# A minibinder for a bacterial CheW-like domain-containing protein

Our target is a bacterial CheW-like domain-containing protein: MEFVLFIVGSIHFGIKLEDVIEIFDAPQMIGHRFLFRDNDLDVVYLSALFGIEDDFGQPQGDSISGRIATTEKKNIIVSRINGVEKAVVVDNVSEIKRIEPSQIKKLPELIQSLVRAKCFWGAVKEGDRLRLLVDMNGLE

The binder starts from this sequence: DDIIEEIMKSLIKIMGKKAEIRVRFLFYLHKEVVKYGISEEKSFKILKENYDVIEEAYKKGELTISSLRERVKNIILEVVNQ

Predicted complex (target, then binder):
Amino acid sequence: MEFVLFIVGSIHFGIKLEDVIEIFDAPQMIGHRFLFRDNDLDVVYLSALFGIEDDFGQPQGDSISGRIATTEKKNIIVSRINGVEKAVVVDNVSEIKRIEPSQIKKLPELIQSLVRAKCFWGAVKEGDRLRLLVDMNGLE
Amino acid sequence: DDIIEEIMKSLIKIMGKKAEIRVRFLFYLHKEVVKYGISEEKSFKILKENYDVIEEAYKKGELTISSLRERVKNIILEVVNQ
């Protein structure tokens, strides 16, 4: 099973490749909409949705000048979420990797009863690092 | 085993410290449910009956993160011994 591996904050994630339509380098400034194949897609920041602080290391200062000082590039994952195409912003897309089902620890349904935990269905240990597997449809 | 603990810790990072008691409760409950072979339906009933009680005890300072595991074990033992 192939996964798109990505990072938000200091946390490593994966999404099934079959759920990904396309991946882009994000422009420095991303509005609330992203033009994709003649459609304006809603933009979703996973950092904001999960409550993860940005890794820019800058205090929240003047909204225009202070933020532009960072040069960190982000990626956009275009994915179909509950039948609707959306532009999902992540900090970095690392690679596409094959992960065997036997390597995946599935999250029990009791654990998934948390609203935000519904999108996390499994985990993979990569050396000393844990990667959470995300189902974008669980974001609701 | 160790991967379950790591998953719990990662979810606490994602959901924030305000959610820590809820995340830990669910993981400790799951561990006991598996240990005693409790059905999924009964497990959700136990969750619903105890969720608010656990959070309120924590807010009052009557329960700590360090004592939560023992509290969950006792909840499950009472159910099993009925």

Every structure and binding outcome here is a computational prediction, and none comes from an assay.

## The surface around target L110, I111 and L114

We begin in the binder's third helix. With S43F, the predicted association with the target deteriorates sharply. The serine only grazes target L110, and the phenylalanine variant cannot be placed on the target with confidence. A ring may simply be too large here, though we have no reliable contacts to check. The starting sequence remains our working design.

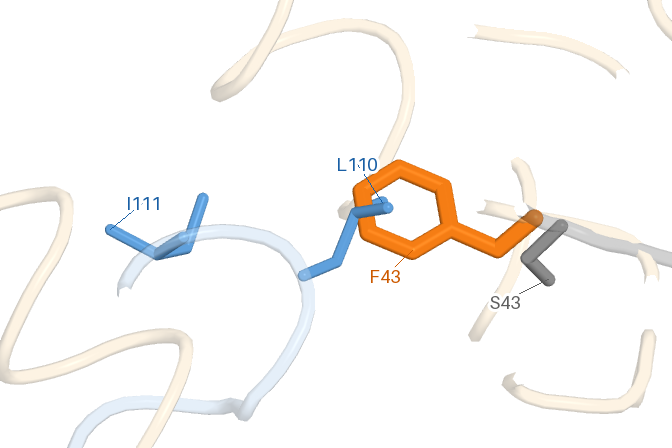
S43F near target L110 and I111, with the variant overlaid on the earlier pose, the old side chain gray, the new one orange and target residues blue. In every panel, a dashed line is a polar contact in that particular model; the text counts only contacts that most of the models share.

Once L26I and F27M are made in the second helix, the modelled interaction is undermined. Binder L26 rests against target L114, and isoleucine reaches L110 and I111 as well. Next door, however, methionine fails to keep the hold that F27 has on target I111. That loss may outweigh the gain, but this step cannot separate the two. We keep neither mutation.

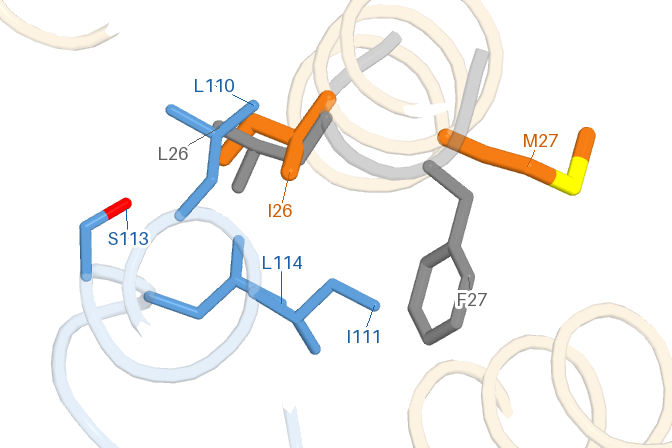
L26I and F27M beside target L110, I111, S113 and L114.

Following M15L, in the first helix, the target is predicted to be bound better than by the working design. The methionine lies against target L114, whereas leucine meets R116 in a nearby loop. Leucine is still hydrophobic but less flexible, so it may cost less to fix in place. M15L joins the working design.

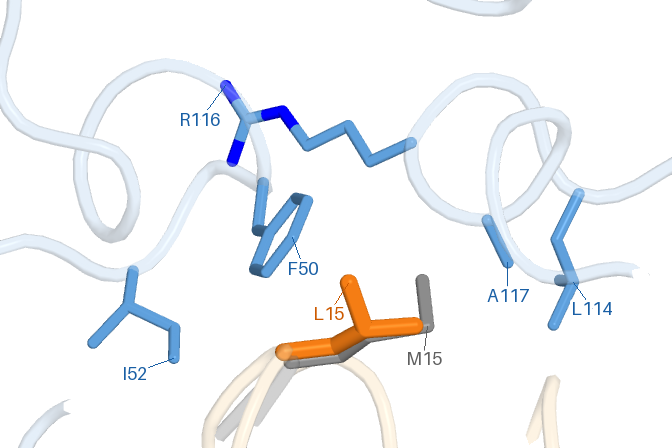
M15L among target F50, I52, L114, R116 and A117.

Now F27L on its own: a probable impairment, and a large one. Like methionine before it, leucine loses steady contact with target I111. Binder M8 picks up I111, and R22 and V23 reach target L114, evidently without compensating. The breadth of the aromatic ring seems to matter, so F27 stays.

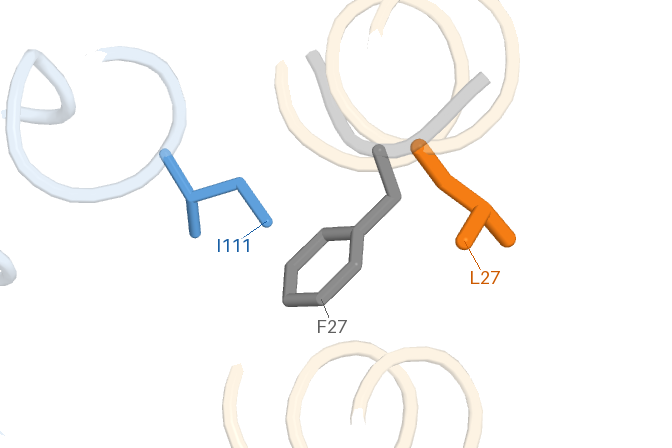
F27L next to target I111.

## The target's strands and neighboring loops

The next step combines I4D, S10T and S43A, and its predicted affinity comes out ahead of the working design. Binder I4 leans on target K105, and aspartate turns that contact into a salt bridge. S10 only brushes the target's strands, while threonine, with its extra methyl group, settles against L130 and L132. Alanine at 43, like serine, hardly reaches target L110. Charge pairing and closer packing are both plausible causes, but no mutation can be credited alone. All three carry forward.

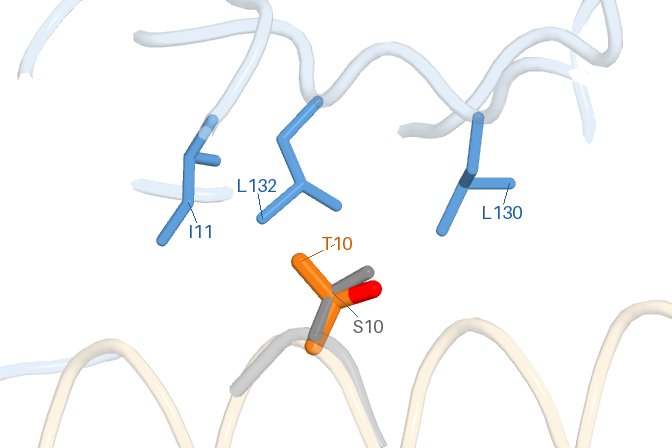
S10T facing target I11, L130 and L132.

Together, I14P and F44Y disfavor binding in the model. Binder I14 sits in a hydrophobic pocket of target I11, F13, F50 and F120. Proline trades F13 for L132 and, lacking a backbone NH, probably strains the first helix. At 44, tyrosine gains a hydrogen bond to the backbone of target E109 and keeps L110, but loses the phenylalanine's contact with S113. We set both aside.

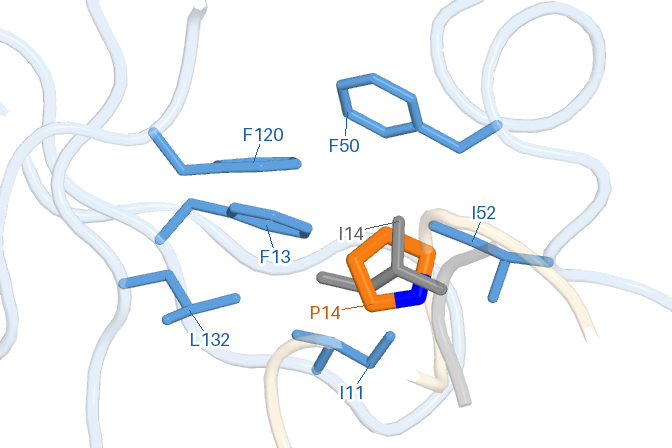
I14P amid target I11, F13, F50, I52, F120 and L132.

With I14A, L15R and A43W, the computed association deteriorates badly. Alanine at 14 retains target F13 and F120 but loses I11 and F50, presumably leaving the pocket underfilled. Arginine at 15 meets F120 instead of R116, bringing a charge to a hydrophobic patch. Tryptophan at 43 presses on target L110, while binder F44 loses that residue, which recalls the trouble with bulk in S43F. Any of these could contribute, and none is kept.

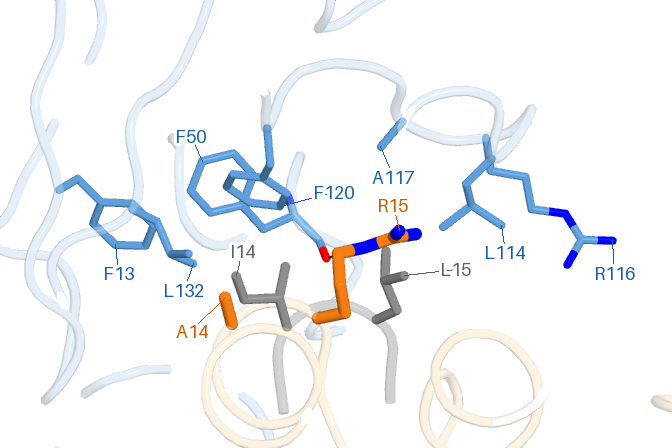
I14A and L15R near target F13, F50, L114, R116 and F120.

Once L11F and F44I are made, the predicted interaction weakens. Binder L11 contacts target F120, and the larger ring adds L107, I111 and L132. Isoleucine at 44 keeps target L110 but gives up E109 and S113, and binder R22 and L29 also lose contacts. The smaller residue at 44 may be responsible, or the ring at 11 may displace its neighbors. The working design is unchanged.

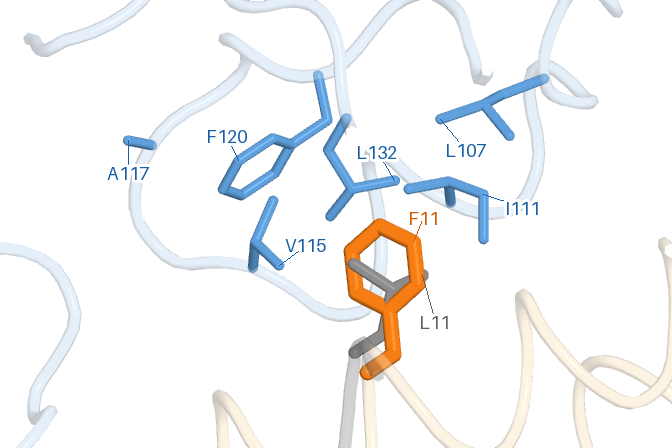
L11F among target L107, I111, V115, A117, F120 and L132.

Following I14L, the target is expected to be bound about as well as by the working design. Leucine touches the same target residues as isoleucine: I11, F13, F50 and F120. Binder K13 gains a hydrogen bond to target S10, and L15 shifts from target R116 to I52, with no clear net effect. The pocket apparently accepts either branching pattern, and we stay with I14.

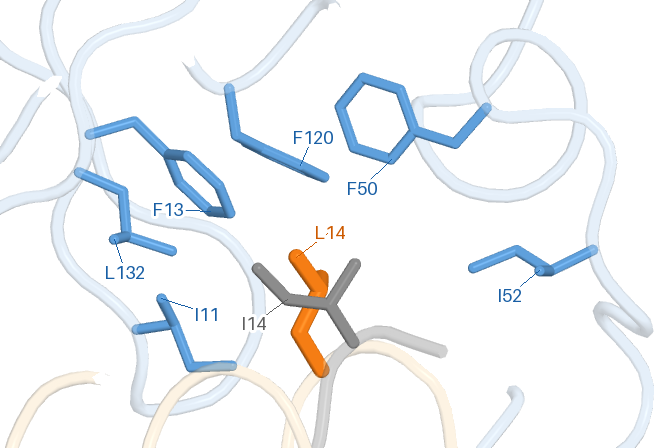
I14L surrounded by target I11, F13, F50, I52, F120 and L132.

Next, E6M with F27A: a probable impairment. Binder E6 forms a salt bridge with target K125. Methionine spreads along K125, D128, R129 and L130 but cannot pair charges, although binder D2 takes up a bridge to K125. Alanine at 27 scarcely reaches target I111. Given what F27L does alone, the missing ring is a likely cause, and the effect of E6M remains uncertain. Both are dropped.

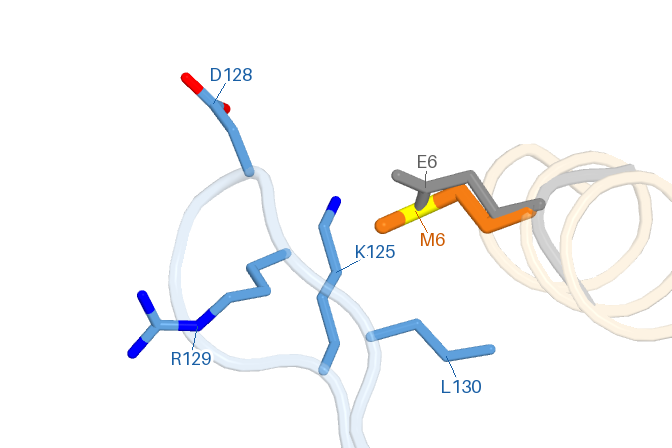
E6M alongside target K125, D128, R129 and L130.

## The pocket at target F13, F50 and F120

The predicted affinity of the variant carrying I14Y and L29F comes out far behind the working design. Tyrosine keeps the isoleucine's pocket contacts and adds target I52, while position 29 touches target L110 with either side chain. Yet binder L15 loses target R116, and L26 loses L110. The larger rings may wedge the surfaces apart, and the tyrosine hydroxyl may suit this greasy pocket poorly. We keep neither.

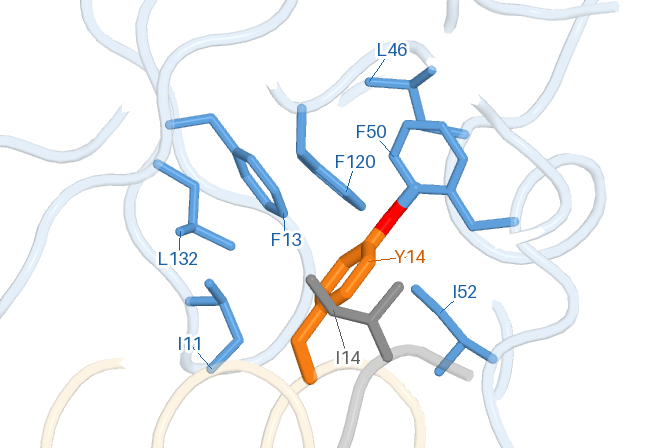
I14Y among target I11, F13, L46, F50, I52, F120 and L132.

In combination, I14V, A19W and F27L disfavor predicted binding. Valine at 14 loses target F13. Tryptophan at 19 reaches target L114, where alanine has no lasting contact, and leucine at 27 meets P108 in place of I111. Since F27L is harmful by itself, it is the leading suspect. The working design stands.

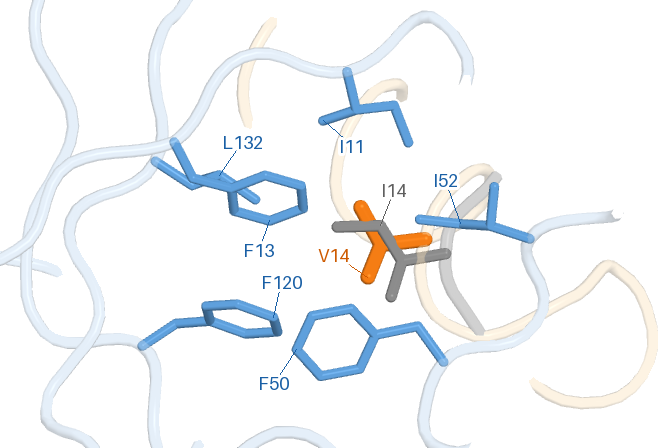
I14V near target I11, F13, F50, I52, F120 and L132.

With I14V, R24Y and Y51L, the modelled association seems to hold. This time valine keeps all the pocket contacts, including target F13, and binder positions 24 and 51 make no consistent contact before or after. This suggests that valine is tolerated, and that the previous step suffers mainly from its other mutations. With no gain, nothing carries forward.

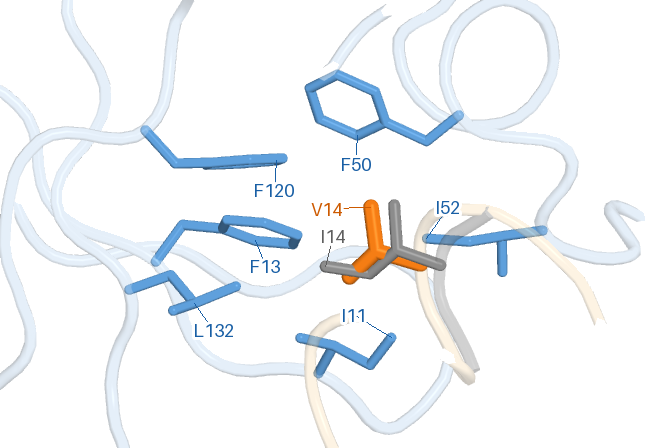
I14V within the pocket of target I11, F13, F50, I52, F120 and L132.

## Target L114 and the adjoining loop

Once L26A and L47F are made, the predicted interaction is strengthened. Shrinking binder residue 26 gives up target L110 but keeps L114. At 47, leucine only skims target L110 and S113, whereas phenylalanine rests against L114. Binder R22 now hydrogen-bonds to the backbone of L114 and contacts V115, while L15 moves from target R116 to A117. Perhaps the alanine makes room for the ring and lets the helices reseat, though neither mutation is tested alone. Both enter the working design.

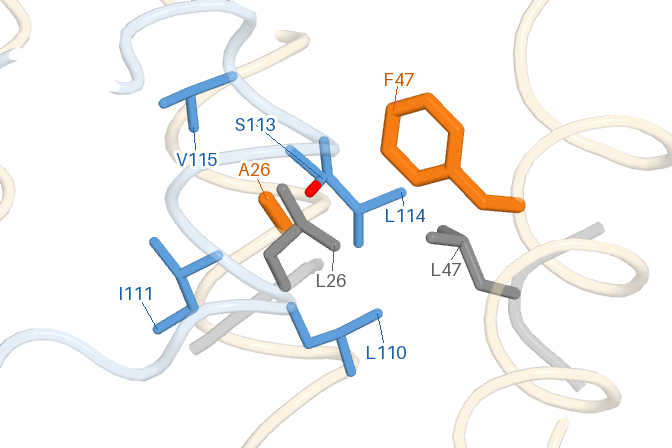
L26A and L47F around target L110, I111, S113, L114 and V115.

Following R22Y and A26L, the target is predicted to be bound worse than by the working design. Binder R22 lies along target L114, V115 and R116, despite sharing R116's charge. Tyrosine loses the backbone hydrogen bond and only brushes L114. The restored leucine at 26 reaches target L110, I111 and L114, but binder V23 loses V115 and F27 loses L107. The lost arginine, renewed crowding or both could explain this, so we retain R22 and A26.

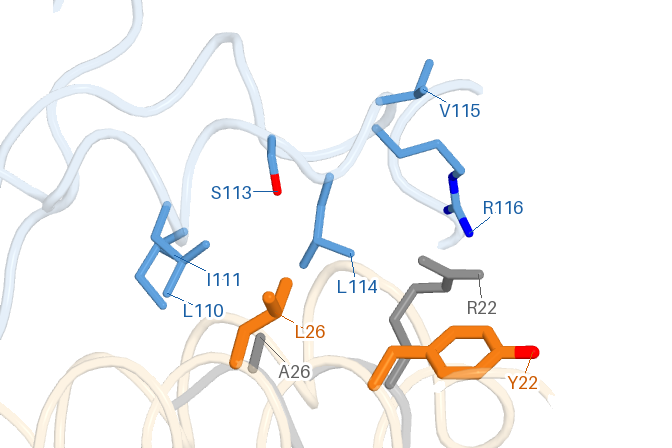
R22Y and A26L beside target L110, I111, L114, V115 and R116.

Then A26D with F47Y: a probable impairment, and a severe one. Aspartate keeps the alanine's contact with target L114 and adds a hydrogen bond to the backbone of V115. Tyrosine, like phenylalanine, meets L114. However, a carboxylate and a hydroxyl now sit against hydrophobic surface, and stripping away their water probably costs more than the new bond returns. Neither is adopted.

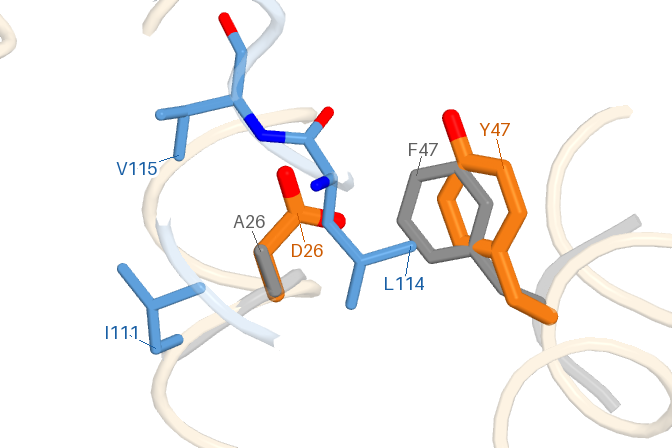
A26D and F47Y near target I111, L114 and V115.

## What this target wants from a binder

The best design carries I4D, S10T, M15L, L26A, S43A and L47F. It has a confidently modelled interface and is predicted to bind far better than the start: DDIDEEIMKTLIKILGKKAEIRVRFAFYLHKEVVKYGISEEKAFKIFKENYDVIEEAYKKGELTISSLRERVKNIILEVVNQ

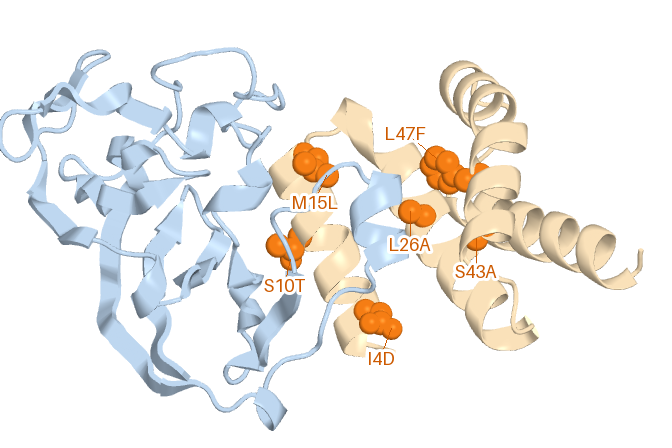
The whole final complex, with the target pale blue, the binder pale orange and side chains that differ from the start as orange spheres.

On the binder's first helix, the predictions favor a medium-sized, branched hydrophobe at 14 for the pocket of target I11, F13, F50 and F120. Isoleucine, leucine and apparently valine all serve. Leucine is preferred over methionine at 15. I3, I7, T10 and L11 extend the packing over target A123, L130, L132 and F120, while acidic residues at 4 and 6 pair with target K105 and K125.

On the other helices, the predictions favor phenylalanine at 27 against target L107 and I111, with H30 and F44 covering target L110. Around target L114, they favor a small residue at 26 together with phenylalanine at 47, and arginine at 22 bonding to the backbone. Position 43 should stay small.

The clearest things to avoid are losing the ring at 27 and adding bulk at 43. Proline, alanine or tyrosine at 14, and polar groups at 26 and 47, also look unfavorable, though each is seen only alongside other mutations. Throughout, the predictions seem to reward side chains whose size and polarity match their site more than those that simply touch more of the target.